The target is a flagellar FlbD family protein from unclassified Candidatus Arthromitus.

Target sequence: MIQLTRTNDVVFYLNSNEIERIELIPETAIILLNGKTYIVKESIDEVIRRIIEFNRKIHYQYKKSVEN

Starting nanobody and first template (both chains numbered sequentially): EVQLVESGGGLVQPGGSLRLSCAASGRTSRILDMAWFRQAPGQEREFVAGINLVDRAILYADSVRGRFTNSRDNSKNTLYLQMNSLRAEDTAVYYCAAARTTRINGRIIPEDMAYWGQGTLVTVSS

In silico complex, binder last:
């Protein structure tokens, strides 16, 4: 789960597996696989950073379990 | 705005190699995903290879996997396609494309693209 903030200041959590694509209009728009769209306050660079950081945590745990 | 210029196309024999280049210029900070597509006469434009922002991953169409290598030099805003073991079926106009979106899940599709190059012709013929 990654934490995001809507333009009305409501904080929410999103699973990156639900995201279809992200576009810049010029606000950051997150389009989900189900067609729902969130406009968030975070910059696209920050959203990408949070997705990458979450993916690293999963990859690290996977790698430790496999190497044993 | 954004301009994409392809180069490196030409005539090559089956089994041969070519390296395509795509130079991006203008407001390149608005470019997120970049990809190669190709179009043979009478066919729809098809995805060949692409790079999104999350994994910096290089994605490939099944028909080119293992033969083509896609890479991106962000310092020069240049996308490359190394094409090896070329076949007659690879004959097409190859297009560089760029999106103002980044694909997180699913396939990169032509409808994602905001900017297109003019194309470079690759002909594979004996």
């Amino acid at each position: 789960m990654i934490q995001l903030t809507r333009t009305n200041d409501v904080v929410f959590y999103l699973n990156s597996n639900e995201i279809e694509r992200i576009e810049l209009i010029p606000e950051t728009a997150i389009i989900l696989l189900n067609g729902k769209t969130y406009i968030v306050k975070e910059s696209i660079d920050e959203v990408i950073r949070r997705i990458i950081e979450f993916n690293r945590k999963i990859h690290y745990q996977y790698k430790k379990s496999v190497e044993n | 705005e954004v301009q994409l210029v392809e180069s490196g196309g030409g005539l090559v024999q089956p089994g041969g190699s070519l390296r395509l280049s795509c130079a991006a210029s203008g407001r390149t900070s608005r470019i997120l995903d970049m990809a190669w597509f190709r179009q043979a006469p009478g066919q729809e434009r098809e995805f060949v290879a692409g790079i999104n922002l999350v994994d910096r991953a290089i994605l490939y169409a099944d028909s080119v996997r293992g033969r083509f290598t896609n890479s991106r030099d962000n310092s020069k805003n240049t996308l490359y396609l190394q094409m090896n073991s070329l076949r007659a079926e690879d004959t097409a106009v190859y297009y560089c494309a760029a999106a103002r979106t980044t694909r997180i899940n699913g396939r990169i599709i032509p409808e994602d693209m905001a900017y297109w190059g003019q194309g470079t012709l690759v002909t594979v013929s004996s």

All structures and effects on binding here come from computational prediction, not measurement.

Would p.Leu32Phe/p.Ile104Pro, in CDR1 and CDR3, strengthen the binder's grip on the target?

Result: No, the predicted grip is far weaker, so the template stays. The candidate has no reliable placement. In the template, Leu32 rests on target Ile44, while Ile104 lies against target Ile19 and Ile22 and shares a backbone hydrogen bond with Glu20. Proline lacks an amide hydrogen and may disrupt that pairing.

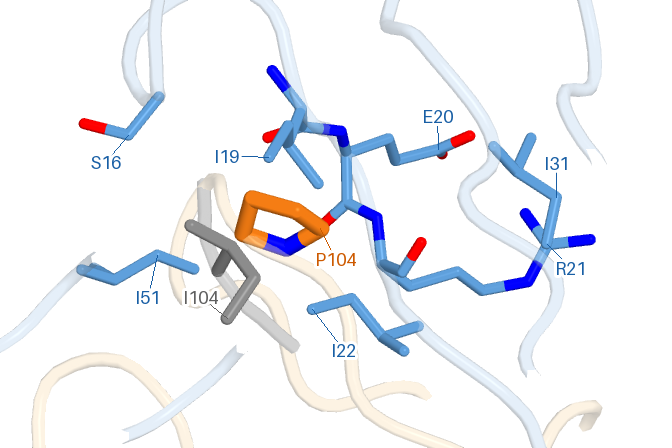
The p.Ile104Pro substitution overlaid on the template's pose near target Ile19, Glu20 and Ile22, with old side chains gray, new ones orange and target residues blue. Throughout, dashed lines are the polar contacts of just the one model drawn; a bond that most other predictions lack is treated as absent in the text.

If p.Thr101Val/p.Thr102Val/p.Ile104Leu went into CDR3, would the complex be more or less stable?

Result: Much less stable, by prediction. Val101 keeps threonine's contacts with target Arg21 and Glu23, while Val102 and Leu104 add packing on target Ile22 and Ile51, respectively. However, the binder shifts and its Asn105 loses hydrogen bonds to target Ser16 and Asn17, which may outweigh the hydrophobic gains.

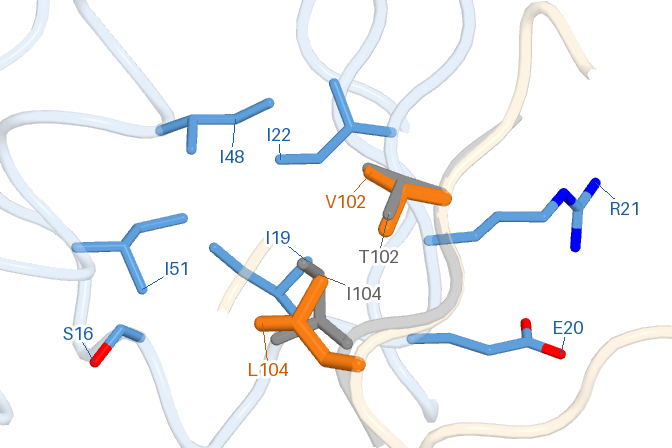
The p.Thr102Val/p.Ile104Leu substitutions near target Ile19, Ile22 and Ile51.

Is p.Arg100Thr/p.Thr102Val/p.Ile104Leu, all in CDR3, tolerated without loss of affinity?

Result: No, predicted affinity drops sharply, and no dependable pose emerges. Arg100 only grazes the target in the template, whereas Thr102 and Ile104 pair with its backbone. Both candidates carrying Val102 and Leu104 fare badly, casting suspicion on that combination.

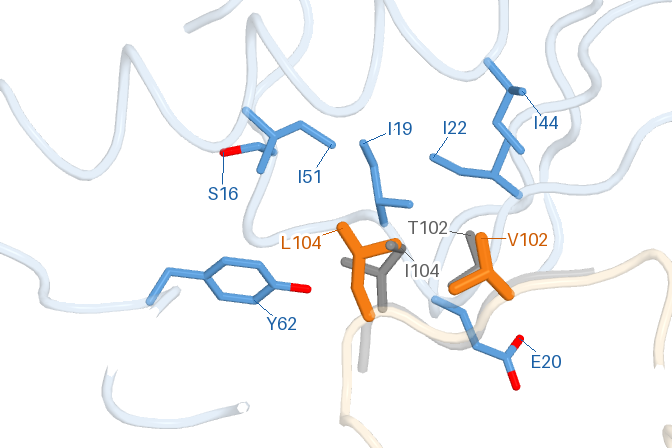
The p.Thr102Val/p.Ile104Leu substitutions with target Ile19, Glu20 and Ile22.

Would p.Arg30Gly/p.Thr101Tyr, in CDR1 and CDR3, tighten the grip?

Result: No, the modelled grip weakens greatly, leaving the placement uncertain. Arg30 has no steady target contact to lose, though glycine could loosen its loop. Tyrosine may be too bulky where Thr101 fits against target Arg21 and Glu23.

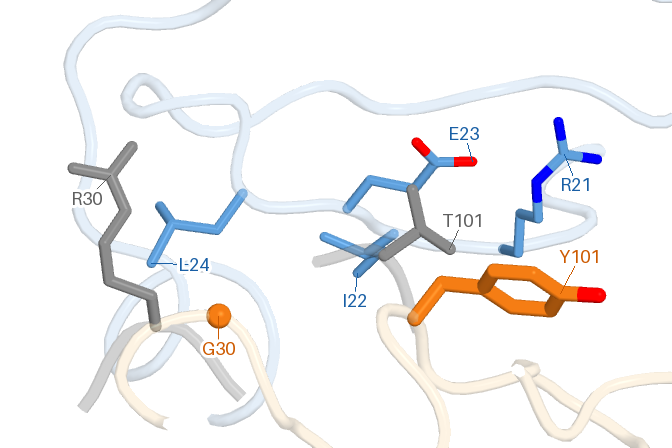
The p.Arg30Gly/p.Thr101Tyr substitutions with target Arg21 through Leu24.

With p.Leu32Ile/p.Arg103Tyr in CDR1 and CDR3, would the complex be more or less stable?

Result: Less stable, as computed. Ile32 keeps target Ile44 and adds Leu24. Tyr103 lies against target Glu20 and Arg21 but, being neutral, cannot replace arginine's salt bridge to Glu20. The pose shifts, also costing binder Asn105 two hydrogen bonds.

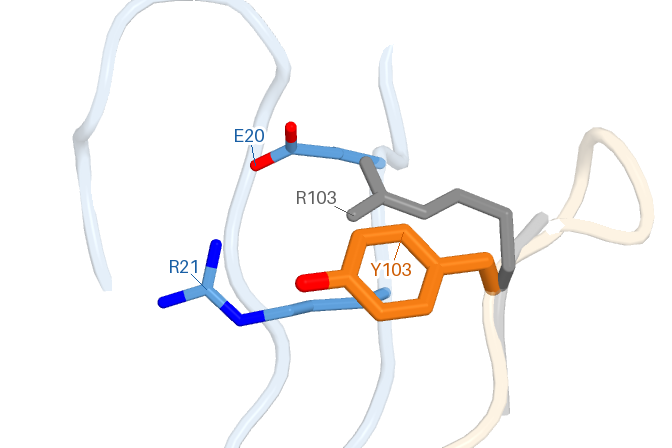
The p.Arg103Tyr substitution beside target Glu20 and Arg21.

Does the binder tolerate p.Leu32Ile/p.Val54Tyr/p.Thr102Asp, one substitution in each CDR?

Result: No, much of the predicted affinity is lost, and the binder finds no convincing position. Tyrosine may crowd the spot where Val54 meets target Ile51. Aspartate puts a charge where Thr102 pairs with hydrophobic target Ile22, another plausible cost.

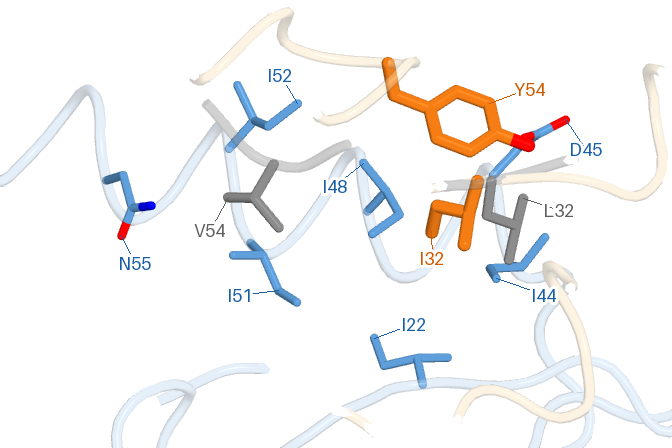
The p.Leu32Ile/p.Val54Tyr substitutions overlaid on the template's pose near target Ile44, Ile48 and Ile51.

Would p.Arg100Ser/p.Arg103Met in CDR3 strengthen binding?

Result: No, binding is predicted to be far weaker, with no trustworthy pose. Serine replaces a residue making little contact. Methionine keeps much of Arg103's length but none of the charge that attracts target Glu20, which may matter more.

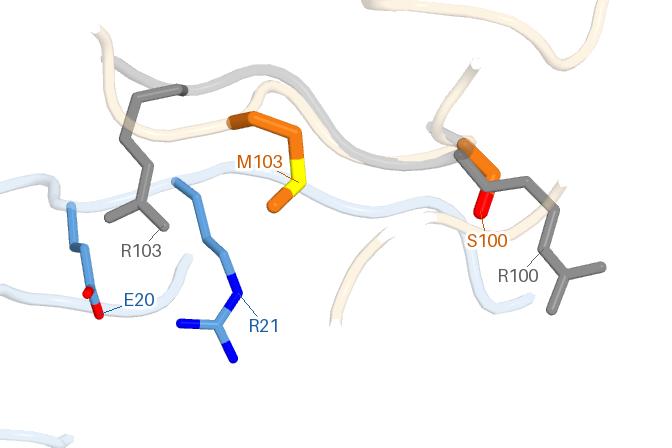
The p.Arg100Ser/p.Arg103Met substitutions overlaid on the template's pose near target Glu20 and Arg21.

If p.Leu53Val/p.Arg103Gly went into CDR2 and CDR3, would stability rise or fall?

Result: Computed stability falls steeply, and the arrangement is unresolved. Leu53 merely brushes target Ile48 and Ile52 in the template. Glycine at 103 seems the likelier problem, removing the salt bridge and making the loop more flexible.

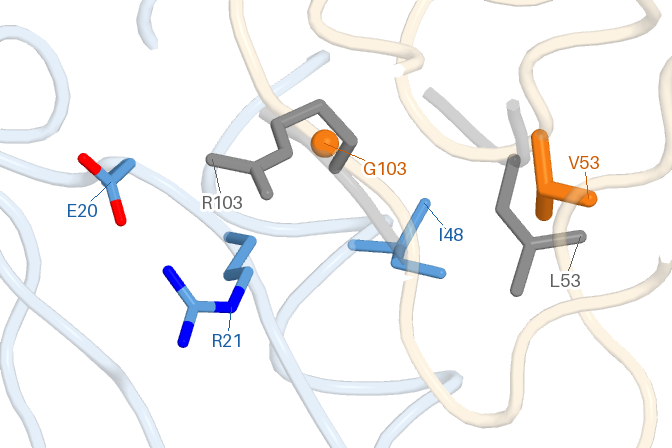
The p.Leu53Val/p.Arg103Gly substitutions with target Glu20, Arg21 and Ile48.

Is p.Arg100Phe/p.Asn105Asp in CDR3 tolerated?

Result: No, expected affinity is much lower. In a shifted pose, Phe100 gains a backbone hydrogen bond with target Leu24. Asp105, however, keeps none of asparagine's contacts with target Ser16, Asn17, Ile19, Glu20 and Leu33. Its charged side chain cannot donate hydrogen bonds to backbone carbonyls, a possible cause.

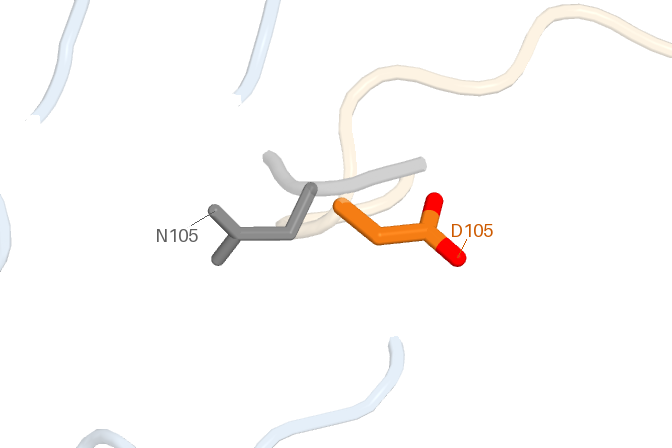
The p.Asn105Asp substitution, with the template laid onto the candidate's pose and no target residue close enough to draw.

Would p.Arg100Ile/p.Thr102Leu/p.Asn105Phe give CDR3 a firmer hold?

Result: No, the predicted hold is far weaker, and no clear binding mode appears. All three new side chains are hydrophobic, and phenylalanine cannot reproduce the polar bonds that Asn105's side chain offers the target's backbone.

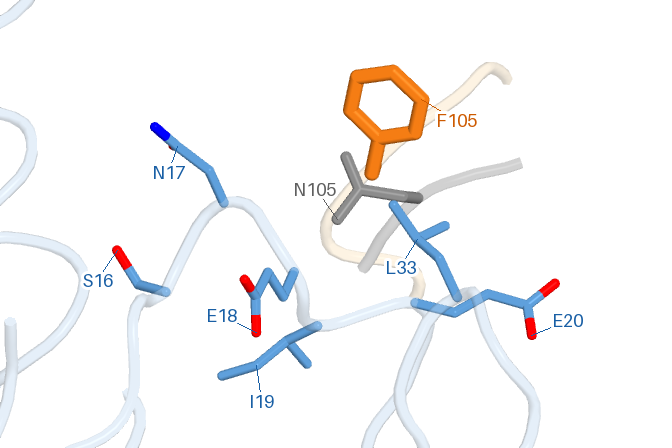
The p.Asn105Phe substitution near target Ser16 through Glu20 and Leu33.

With p.Val54Thr/p.Asp112Ile in CDR2 and CDR3, would the complex be more or less stable?

Result: Far less stable in the prediction, with the binder's position in doubt. Threonine brings a hydroxyl to Val54's hydrophobic contact with target Ile51, and isoleucine removes a negative charge lightly touching target Arg21. These modest contacts hardly explain so large a loss.

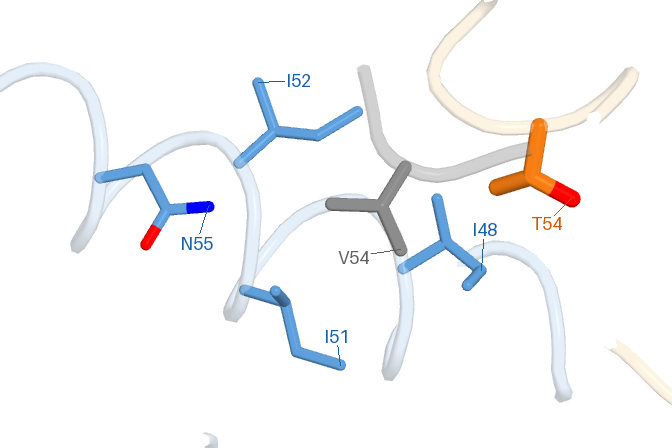
The p.Val54Thr substitution overlaid on the template's pose near target Ile48, Ile51 and Ile52.

Is p.Leu53Arg/p.Val54Ala/p.Arg100Phe, in CDR2 and CDR3, tolerated without loss of affinity?

Result: Yes, predicted affinity even improves, and this candidate becomes the template. Arg53 forms a salt bridge with target Asp45, where leucine only skimmed the helix. Ala54 gives up packing on target Ile51, and Phe100 makes a backbone hydrogen bond with target Leu24. The pose shifts, bringing binder Arg30 and Leu32 onto Leu24, although binder Asn105 loses its bonds to Ser16 and Asn17. The new charge pair plausibly helps, but its contribution is not isolated.

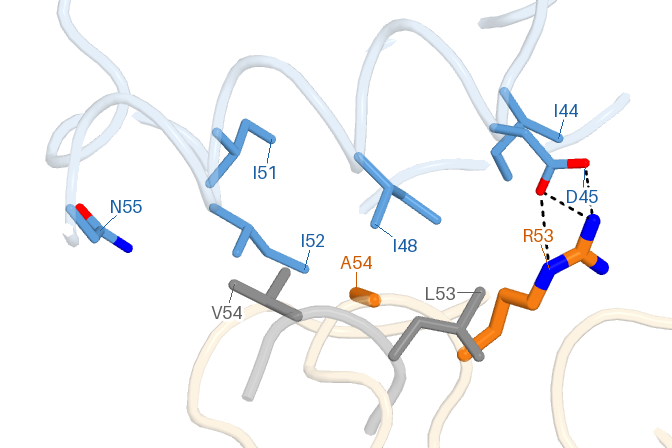
The p.Leu53Arg/p.Val54Ala substitutions near target Asp45, Ile48 and Ile52.

Would p.Thr102Tyr/p.Arg103Glu in CDR3 strengthen the grip?

Result: No, the computed grip is much weaker, so the template stays. No reliable pose is found. Glutamate would replace Arg103's attraction to target Glu20 with repulsion, and tyrosine may not fit where Thr102 nestles against target Ile22.

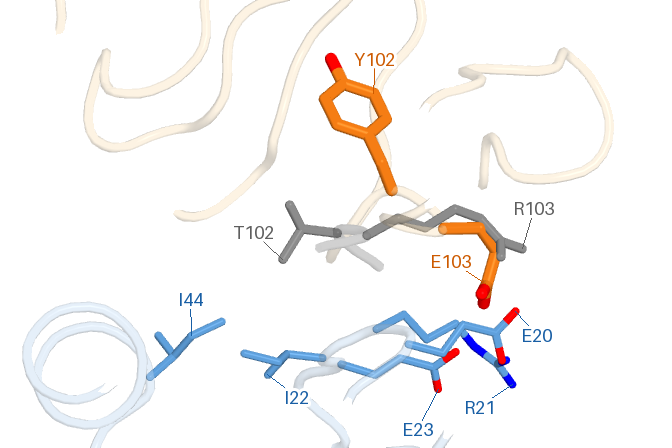
The p.Thr102Tyr/p.Arg103Glu substitutions overlaid on the template's pose near target Glu20, Arg21 and Ile22.

If p.Arg30Leu/p.Arg103Asp went into CDR1 and CDR3, would the complex gain or lose stability?

Result: It is predicted to lose a great deal, with no settled placement. Leucine cannot make Arg30's hydrogen bond to the backbone of target Leu24. Aspartate again reverses the charge facing target Glu20, and any attraction to neighboring Arg21 apparently fails to compensate.

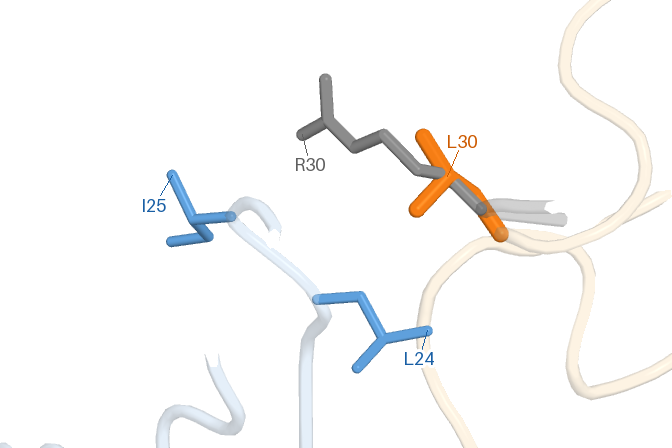
The p.Arg30Leu substitution near target Leu24 and Ile25.

Does the binder tolerate p.Ser29Pro/p.Phe100Asp/p.Ile104Thr in CDR1 and CDR3?

Result: No, modelled affinity falls heavily, and the binder docks differently. Pro29 moves from serine's place near target Leu24 to Thr7. Asp100 leaves Leu24 for target Arg6, Thr7 and Ile39, forming a salt bridge with Arg6. Thr104 bonds to target Gly35 instead of Glu20. A polar residue at 104 may suit the original patch around Ile19 poorly.

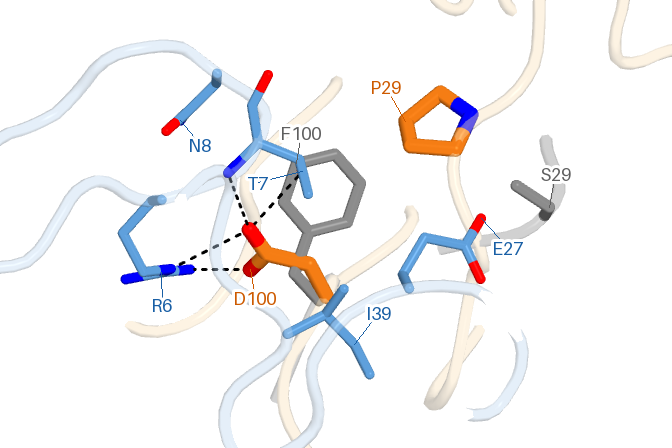
The p.Ser29Pro/p.Phe100Asp substitutions near target Arg6, Thr7 and Ile39, with the template laid onto the candidate's pose.

Would p.Arg30Gln/p.Ile104Val, in CDR1 and CDR3, strengthen binding?

Result: Yes, predicted binding strengthens, making this the new template. Gln30 has no steady contact, so arginine's hold on target Leu24 appears dispensable. Val104 keeps target Ile19 and the backbone bond to Glu20, and trades packing on Glu20 for Ile22. A smaller branched side chain may seat better here, though either substitution could account for the gain.

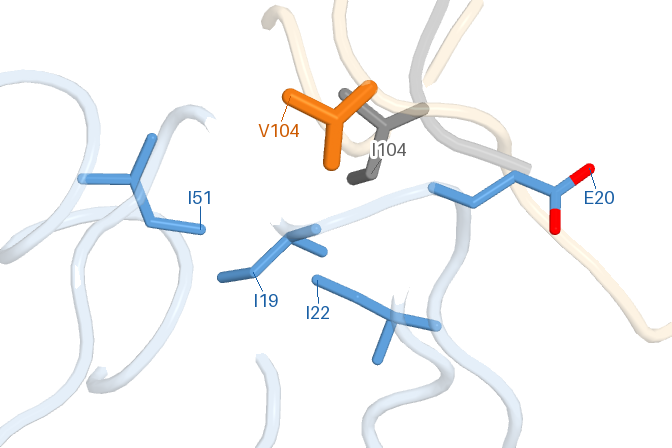
The p.Ile104Val substitution near target Ile19, Glu20 and Ile22.

With p.Phe100Gln/p.Thr101Ala/p.Ile108Val in CDR3, would the complex be more or less stable?

Result: Much less stable, as modelled, so the template is kept. Gln100 makes a backbone bond with target Leu24, which Phe100 only grazes in this template. But Ala101 lacks the hydroxyl that bonds to target Glu23, and Val108 loses the hydrogen bond to target Asn68. The binder shifts, and its residues 102 and 104 stop packing on target Ile22, suggesting a loosened loop.

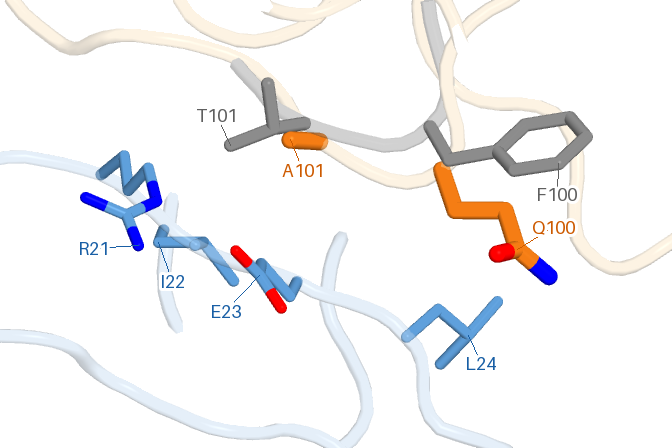
The p.Phe100Gln/p.Thr101Ala substitutions beside target Arg21 through Leu24.

Is p.Asp55Pro/p.Ile58Leu in CDR2 tolerated?

Result: No, predicted affinity is greatly reduced. Pro55 skims target Ile52 as aspartate does, and Leu58 loses only a faint contact with target Lys64. The cost seems indirect, perhaps from proline constraining the loop: despite some new contacts, binder Arg56, Thr101 and Thr102 lose interactions with target Ile48, Glu23 and Ile22, respectively.

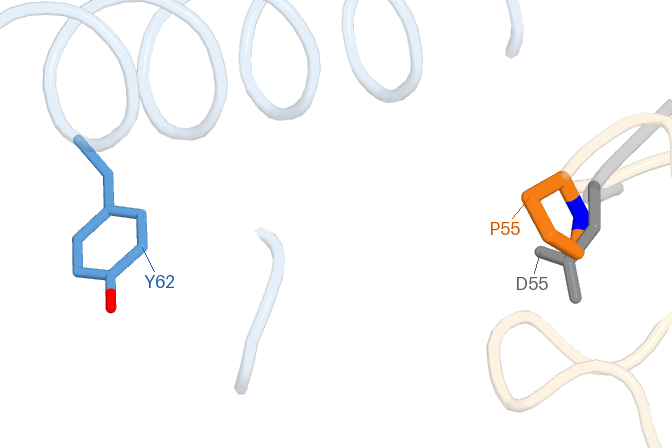
The p.Asp55Pro substitution near target Tyr62.

Would p.Leu32Ile/p.Arg53Gly, in CDR1 and CDR2, tighten the grip?

Result: No, the expected grip is far weaker, with no credible pose. Glycine removes Arg53's salt bridge to target Asp45, and isoleucine's earlier branching may disturb Leu32's fit against target Glu23, Leu24 and Ile44.

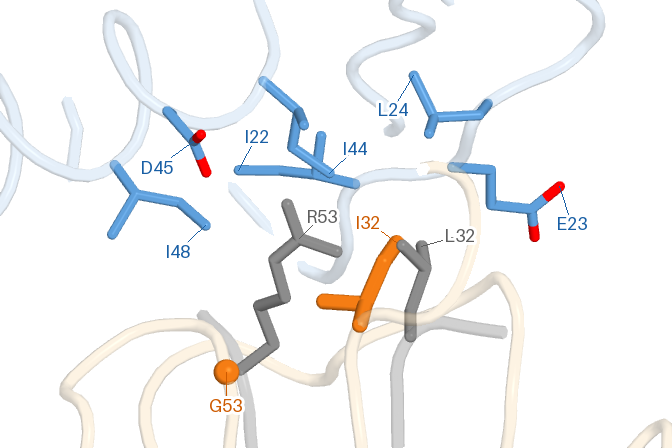
The p.Leu32Ile/p.Arg53Gly substitutions near target Leu24, Ile44 and Asp45.

The best design carries p.Arg30Gln/p.Leu53Arg/p.Val54Ala/p.Arg100Phe/p.Ile104Val. It is predicted to bind better than the starting nanobody, with moderate confidence in its interface.

Final sequence: EVQLVESGGGLVQPGGSLRLSCAASGRTSQILDMAWFRQAPGQEREFVAGINRADRAILYADSVRGRFTNSRDNSKNTLYLQMNSLRAEDTAVYYCAAAFTTRVNGRIIPEDMAYWGQGTLVTVSS

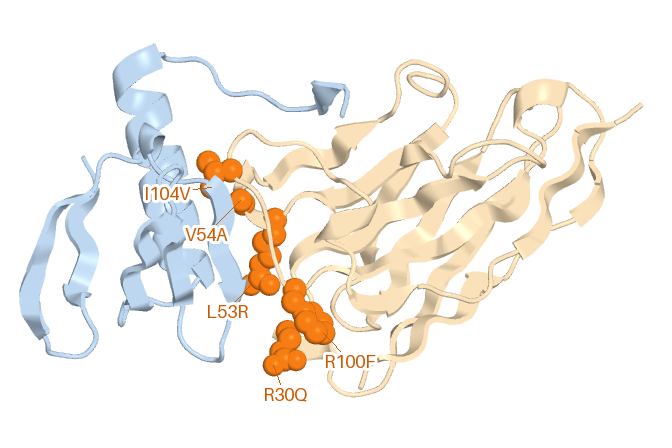
The whole final complex, with the target pale blue, the binder pale orange and side chains that differ from the start as orange spheres.

Because every candidate combines substitutions, preferences at single positions remain inferences. The predictions favor a CDR3 that pairs with the target's strand from Glu20 to Leu24. On the binder, that means threonine at 101 to hydrogen-bond with target Glu23, compact threonine at 102 against target Ile22, arginine at 103 facing target Glu20, and a small hydrophobic residue such as valine at 104 against target Ile19 and Ile22.

Around this core, they favor binder Leu32 against target Leu24 and Ile44, binder Arg53 opposite target Asp45, and binder Arg56 lying on target Ile48 and Ile52, with a small residue at 54. Binder Phe47, Leu59, Arg107 and Ile108 add contacts with target Val66 and Asn68.

The predictions disfavor removing or reversing the positive charges at binder positions 53 and 103, bulky residues at 101 and 102, proline at 55 or 104, and replacing Leu32 or Asn105. Extra hydrophobic contacts do not appear to pay when they displace the loop's polar bonds.